The target was a Ner winged helix-turn-helix DNA-binding domain-containing protein from Azospirillum, possibly just one domain of it. The site was a largely helical surface mixing charged, polar and hydrophobic side chains, and the binder was an antibody Fv with a heavy chain (HC) and a light chain (LC). Structures and outcomes alike were computed rather than measured, so every binding effect is a prediction.

Target sequence: MAKPVVPLDPADRRDWVISALRRKGSSMRQIAFQIGVCPQAVAQALHLPSARIEAALAEKLELAVQDLFPERYRADGTRLCRTRLPDRKAA

Starting binder: VH: EVKLVESGGGLVQPGGSLRLACATSGFTFKDSRMSWVRQPPGKALEWLGFILGKLGRYTTEYSASVKGRFTISRDNSQSSLYLQMNTLRAEDSATYYCARGDLSEDDLFEYWGQGTLVTVSA VL: DIVMTQSPSSLAVSAGEKVTMNCKSSQSLLESVYGDNYLAWYQQKPGQSPKLLIYWASTRASGVPDRFTGSGSGTDFALTISSVQAEDLAVYYCKQHFLLSTFGGGTKLEIK

Predicted structure:
Amino acid sequence: MAKPVVPLDPADRRDWVISALRRKGSSMRQIAFQIGVCPQAVAQALHLPSARIEAALAEKLELAVQDLFPERYRADGTRLCRTRLPDRKAA
Amino acid sequence: EVKLVESGGGLVQPGGSLRLACATSGFTFKDSRMSWVRQPPGKALEWLGFILGKLGRYTTEYSASVKGRFTISRDNSQSSLYLQMNTLRAEDSATYYCARGDLSEDDLFEYWGQGTLVTVSA
Amino acid sequence: DIVMTQSPSSLAVSAGEKVTMNCKSSQSLLESVYGDNYLAWYQQKPGQSPKLLIYWASTRASGVPDRFTGSGSGTDFALTISSVQAEDLAVYYCKQHFLLSTFGGGTKLEIK
């Protein structure tokens, strides 16, 4: 089977994820319910990195997380998270 | 057909413990959020807590009234939900229901068991 | 916690009459992303387990007769039964279903 091509543009990816979830009988609202977060948090994870929500979306879509968010992960699945900058205040 | 059946209710002394069970069938139990709700005789329904399904890593949340005394757990291999009740008080006397919140994207209780009665008295 | 307040606590009407009962929440239940209100109504007939009637404030659950109508938004909600029938004898509970659930105190409906 061909691996799906997930758009890198955030707006295009959002629409792609919504459609892909629907084909799985799910939704971003249902993901929020299933992992115990508010719906806004799931919607925002497509723009602002959130490891927990990214993993849940990937699991539901039956994708490796690096295939869903290739800009946030190495090909081996190691996260490239920009959760905070190293101690820049010393400058 | 979705089916929920509570058991384990009975008479218990104050300060005692009791474990309720909810046997389930007709749905993929491991994927479902499950809730406990109680109703004292002649009084309103009270939500007690939930346990999430697989995607939520089976984490639990509780109402303030039971937090620290009650523990919700599940056995996915037996499709069973449990409520461990410790340090029981007279105000815990109620019919206890399990409920399934899997109708939609929300915690909506489409399916309920028949209830099991817990009476806490000396 | 979100507090749910129902009124009246009880009422009695004749069969065929229209009845409206109210539910007020301590916080808005309007969810900003989807625009839905996270309010449900449950019916509990004597000796029975509760039954879901309405969710998202105004959506009827499967098999619920058209005479049941949910309305309202934000903090103020209502359940209306357009022509009450004998089998509608029950206690009606509102419940907010935003993340953690909270039930109202109930409205008991009696048929004269």

Numbering runs sequentially along each chain, not by an antibody scheme. Each design was made from the best one so far, its parent.

The first design combined HC D107E and LC V33F. The aspartate had packed against target F33, and the valine against target Q40. Association was predicted to be favored over the starting binder, so both mutations were kept. The glutamate held the same contact, while the phenylalanine reached target A43 as well as Q40. HC L55 also picked up target I31, though LC Y34 lost a hydrogen bond to the target R29 backbone. The larger ring probably covered more of the helix, but either mutation could have contributed.

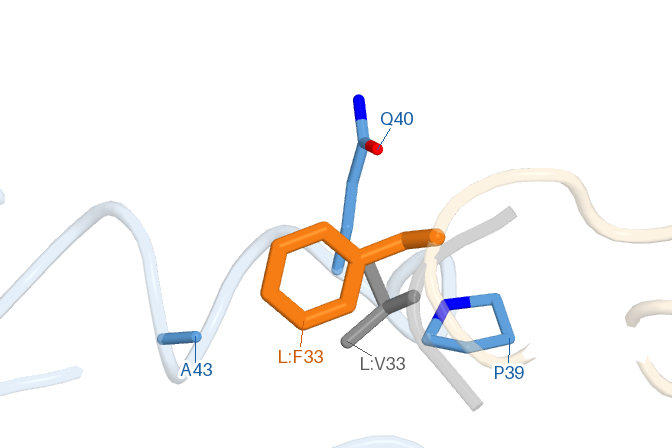
LC V33F near target P39, Q40 and A43, with the old side chain gray, the new one orange and target residues blue. Here and below, any dashes link polar atoms that lie close in one sampled model; the text counts only contacts that most of the models share.

LC E31K and LC F98L changed two residues that both rested on target P39. Set against the parent, the variant's predicted binding was far inferior, and no reliable complex emerged. Reversing a charge and removing an aromatic ring together may have disrupted the pocket around that proline.

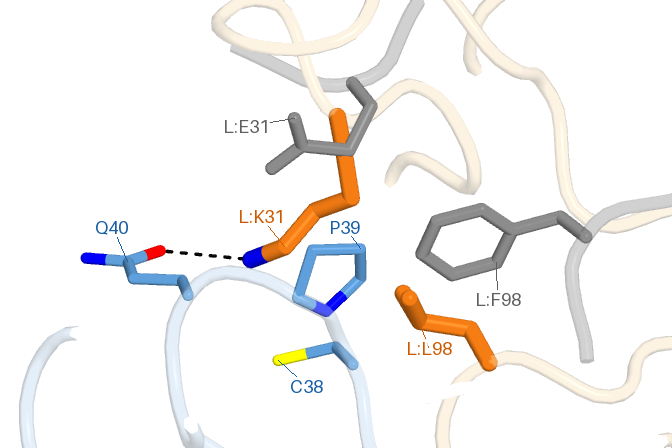
LC E31K and LC F98L beside target C38, P39 and Q40.

Next came HC R57I, HC L103V and LC F33I. The arginine had formed a salt bridge with target E59, the leucine's backbone had hydrogen-bonded to target Q30, and the phenylalanine had covered target Q40 and A43. Together they greatly weakened the modeled interaction, leaving its geometry uncertain. Isoleucine cannot replace a salt bridge, and β-branched side chains have less reach than those they replaced, so several losses may have added up.

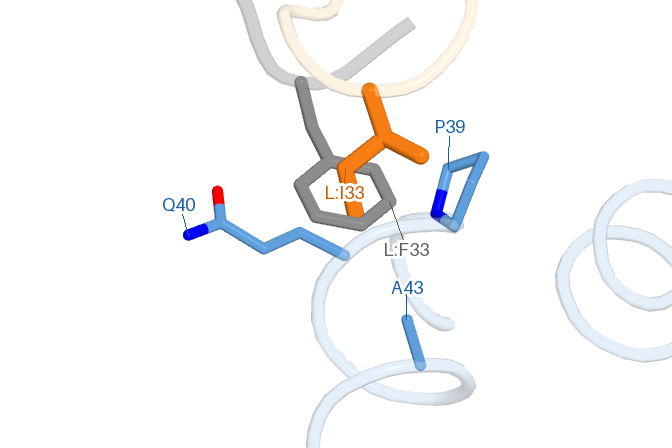
LC F33I with target P39, Q40 and A43.

HC G56T was paired with LC Y34E. The glycine had made a backbone-to-backbone hydrogen bond with target Q34, and the tyrosine had lain against target R29 and P39. Carrying these, the binder was severely impaired in predicted binding and found no convincing placement. Threonine may have crowded the close backbone approach, while glutamate offered no ring to lay against proline.

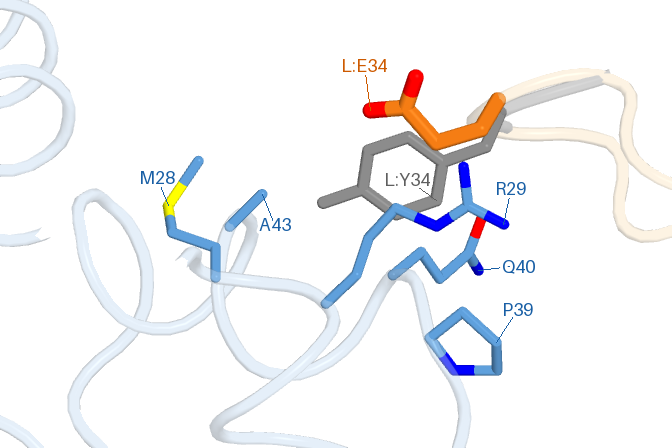
LC Y34E laid onto the parent's pose, near target M28, R29, P39, Q40 and A43.

HC E105D, LC D36W and LC Y38F all concerned target R29, which had salt bridges to the two acids and a hydrogen bond to the tyrosine. The parent was predicted to be much the better binder, and the variant could not be positioned reliably. With one acid shortened, another removed and the hydroxyl gone, the arginine probably lacked polar partners.

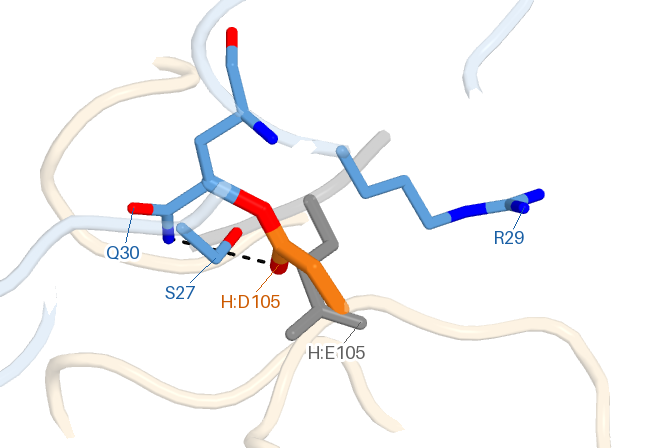
HC E105D beside target S27, R29 and Q30.

LC Y38D and LC L99T replaced that same tyrosine and a leucine packed on target V37. According to the prediction, they made the binder worse at holding the target. The aspartate formed a salt bridge with target R29, as did HC D106, but the threonine lost target V37 and only grazed A91. The added charge pairs apparently did not repay the loss of hydrophobic and aromatic surface.

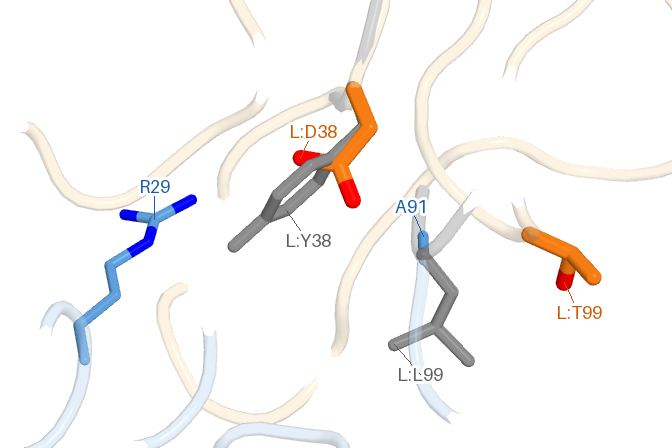
LC L99T and LC Y38D with target R29 and A91, the parent laid onto the new pose.

In the design with LC E31N and LC L100T, the glutamate had packed on target P39, whereas the leucine had no steady contact. Predicted association was favored over the parent, and this became the new parent. The asparagine hydrogen-bonded to target Q40, and LC Y34 gained packing there too. The threonine stayed clear of the target. An amide pairing with an amide was the likelier explanation, although an indirect effect of the threonine remained possible.

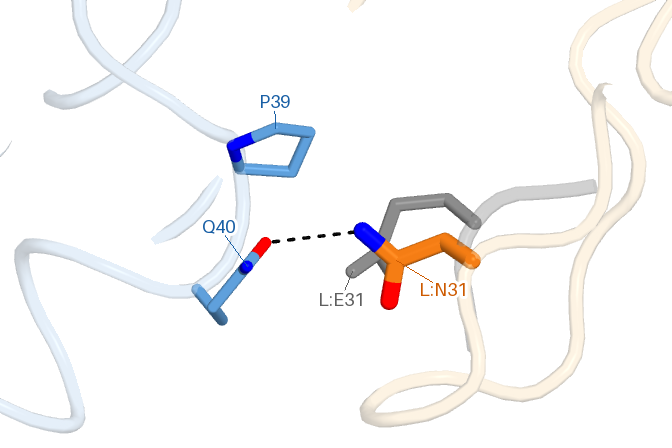
LC E31N beside target P39 and Q40.

HC R33K was then combined with LC Y38D. The arginine had packed on target F33 and hydrogen-bonded to its backbone, while the tyrosine had bonded to target R29 and touched P39. Computed binding proved far inferior to the parent's, with no dependable bound structure. Lysine keeps the charge but lacks the flat guanidinium group, which may have compounded the loss of the tyrosine ring.

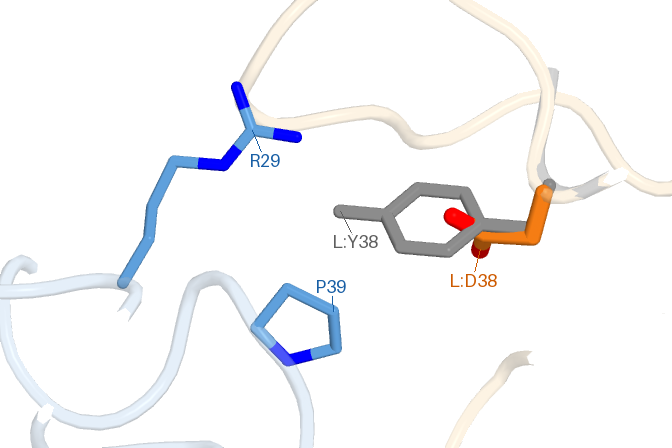
LC Y38D laid onto the parent's pose, with target R29 and P39.

HC G56N and LC F33I altered the glycine bonded to the target Q34 backbone and the ring over target Q40 and A43. The pair sharply weakened the predicted interaction, and the complex was poorly defined. Both positions had featured in earlier large losses, again with other mutations, so crowding at one and reduced coverage at the other were equally plausible.

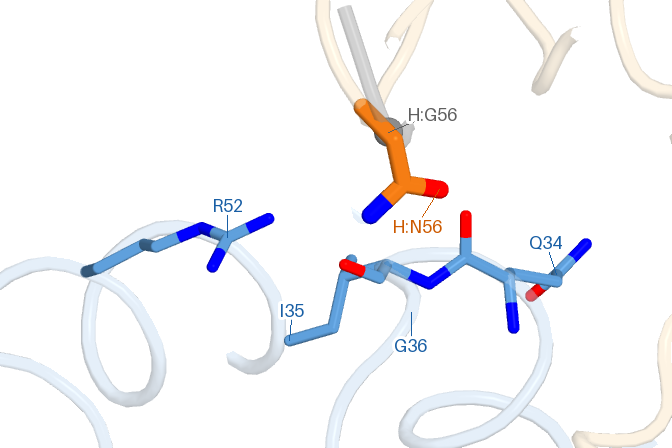
HC G56N laid onto the parent's pose, near target Q34, I35, G36 and R52.

Another design carried HC E107R, LC Y34Q and LC Y38Q. The glutamate had touched target F33, and the tyrosines had both engaged target R29 and P39, with LC Y34 also on Q40. The binder was greatly impaired in modeled binding and had no credible docking arrangement. Flexible glutamines probably could not reproduce the two flat surfaces, and the arginine may have brought unwelcome positive charge toward target R29.

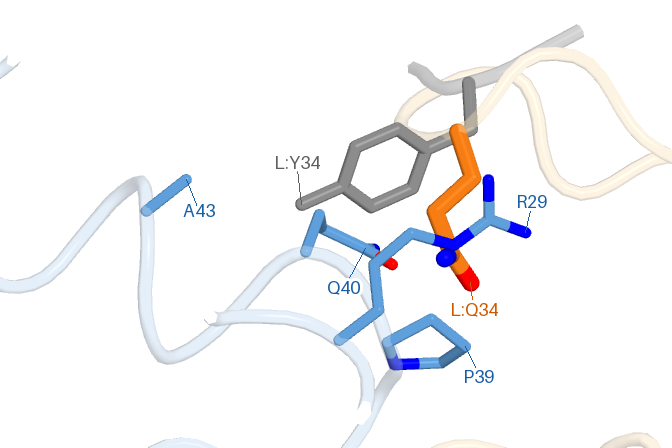
LC Y34Q laid onto the parent's pose, with target R29, P39, Q40 and A43.

HC L55I came with HC E105Y. The leucine had nestled among target I31, Q34, I35, A56 and E59. The glutamate had hydrogen-bonded to target S27, packed on Q30 and formed a salt bridge with R29. The parent remained the better binder in the prediction. Isoleucine lost target A56, the tyrosine merely brushed target F33, and the salt bridge from HC R57 to target E59 disappeared. Earlier branching may have fitted the hydrophobic patch less well, though the tyrosine's share was unresolved.

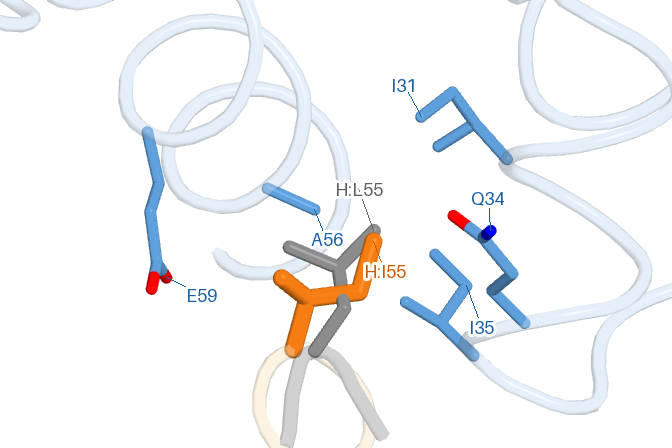
HC L55I among target I31, Q34, I35, A56 and E59.

HC G56E and HC D102L replaced the backbone-bonded glycine and an aspartate in faint contact with target F33. They were predicted to make the binder much worse at holding the target, and no trustworthy complex formed. Lack of room for a side chain at HC 56 again fitted, although the aspartate might have helped shape its own loop.

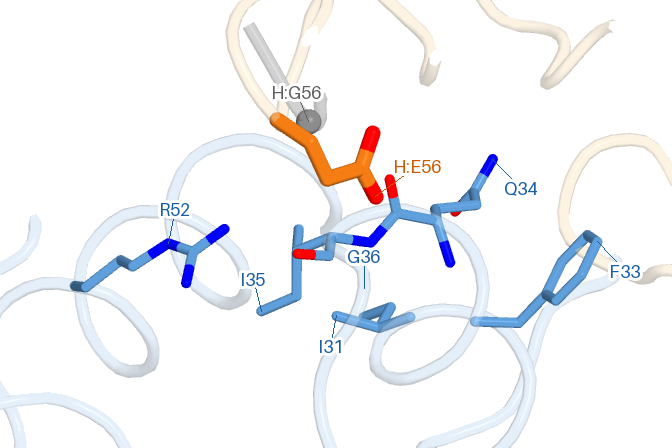
HC G56E laid onto the parent's pose, near target I31, F33, Q34, I35, G36 and R52.

HC E105K, HC F109L and LC H97Q followed. Only the glutamate had steady contacts, with target S27, R29 and Q30. Association was predicted to be favored over the parent, and all three were carried forward. The lysine and leucine made no lasting contact, and the glutamine just skimmed target F33. Elsewhere, HC L52 gained target Q34, and HC L103 traded its backbone hydrogen bond for packing on target Q30 and Q34, while HC R33 lost its packing on target F33. The new residues' contacts did not explain the gain, which may have come from loop repositioning. The salt bridge at HC 105 was evidently dispensable in this combination.

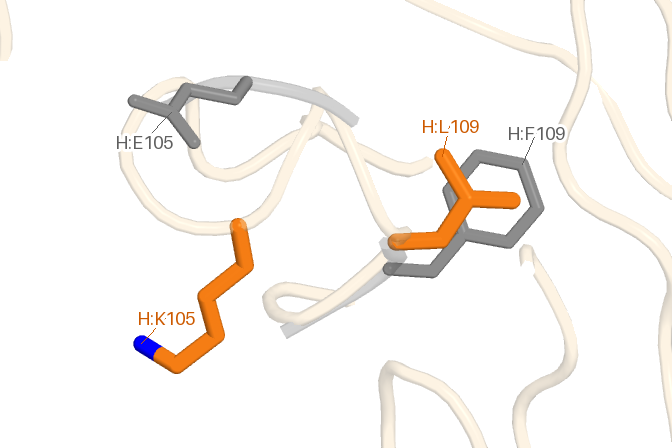
HC E105K and HC F109L, the parent laid onto the new pose, with no target residue close enough to be drawn.

HC L103Y, HC E107D and LC F33Y changed residues packed on target Q30 and Q34, on F33, and on Q40 and A43, respectively. Compared with the parent, predicted binding was inferior. HC Y103 touched target F33 and Q34 and bonded through its backbone to Q30, and LC Y33 kept the phenylalanine's contacts. However, the shorter aspartate lost target F33, as did HC D106, and LC Y34 and Y38 loosened their hold on target P39 and R29. The bulkier HC Y103 may have displaced its neighbors, or the aspartate may have lacked reach.

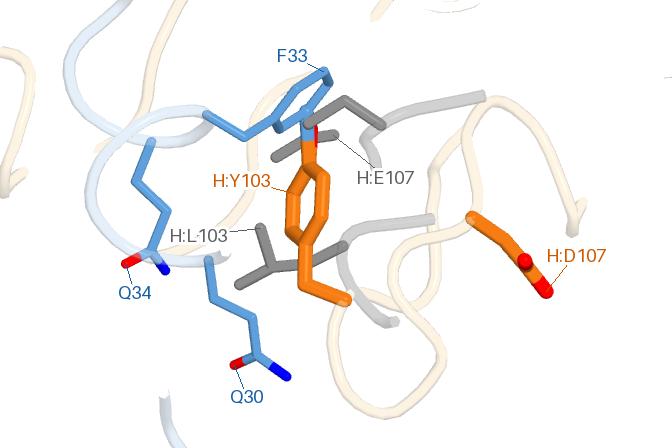
HC L103Y and HC E107D with target Q30, F33 and Q34.

HC R33V and HC G56F changed residues that by then only lightly touched the target, the arginine at F33 and the glycine at Q34 and I35. The mutations greatly weakened the computed interaction, and the binder had no reliable placement. Light contact need not mean spare room: phenylalanine may have collided with the target, or the arginine may have supported neighboring loops.

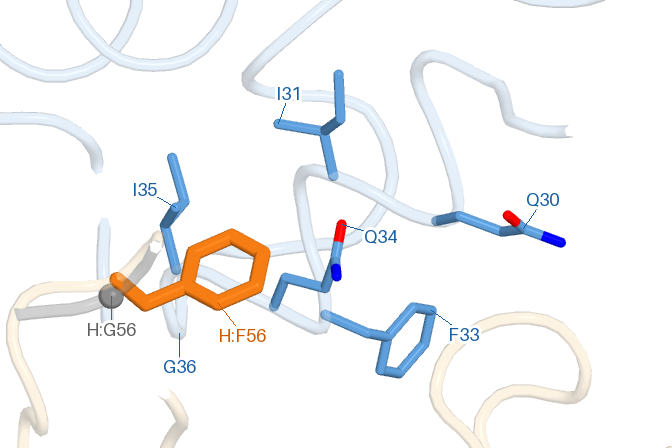
HC G56F laid onto the parent's pose, near target Q30, I31, F33, Q34, I35 and G36.

The best design overall carried HC E105K, D107E and F109L with LC E31N, V33F, H97Q and L100T. It was predicted to bind far better than the start, with a well-defined interface.

Final binder: VH: EVKLVESGGGLVQPGGSLRLACATSGFTFKDSRMSWVRQPPGKALEWLGFILGKLGRYTTEYSASVKGRFTISRDNSQSSLYLQMNTLRAEDSATYYCARGDLSKDELLEYWGQGTLVTVSA VL: DIVMTQSPSSLAVSAGEKVTMNCKSSQSLLNSFYGDNYLAWYQQKPGQSPKLLIYWASTRASGVPDRFTGSGSGTDFALTISSVQAEDLAVYYCKQQFLTSTFGGGTKLEIK

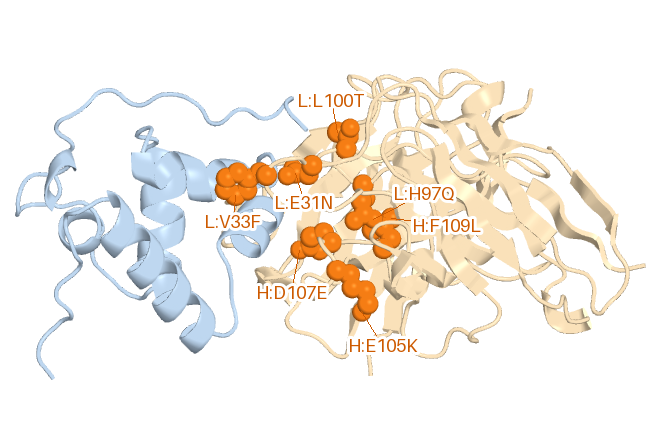
The whole final complex, with the target pale blue, the binder pale orange and side chains that differ from the start as orange spheres.

For this target, the predictions favored aromatic and acidic partners around target R29, P39 and Q40. LC Y34 and Y38 supplied flat packing surfaces, while LC D36 and HC D106 paired with the arginine. LC N31 offered an amide to target Q40, and LC F33 covered Q40 and A43. Along target Q30 to I35, they favored leucines at HC 52, 55 and 103, with HC E107 reaching target F33 and HC R57 pairing with target E59.

They disfavored designs that put a side chain at HC 56, replaced HC R33, stripped the rings from LC 33, 34 or 38, or exchanged hydrophobic packing for extra charge. Since mutations always came in groups, these preferences were inferences, with the most repeated support for keeping glycine at HC 56 and tyrosine at LC 38.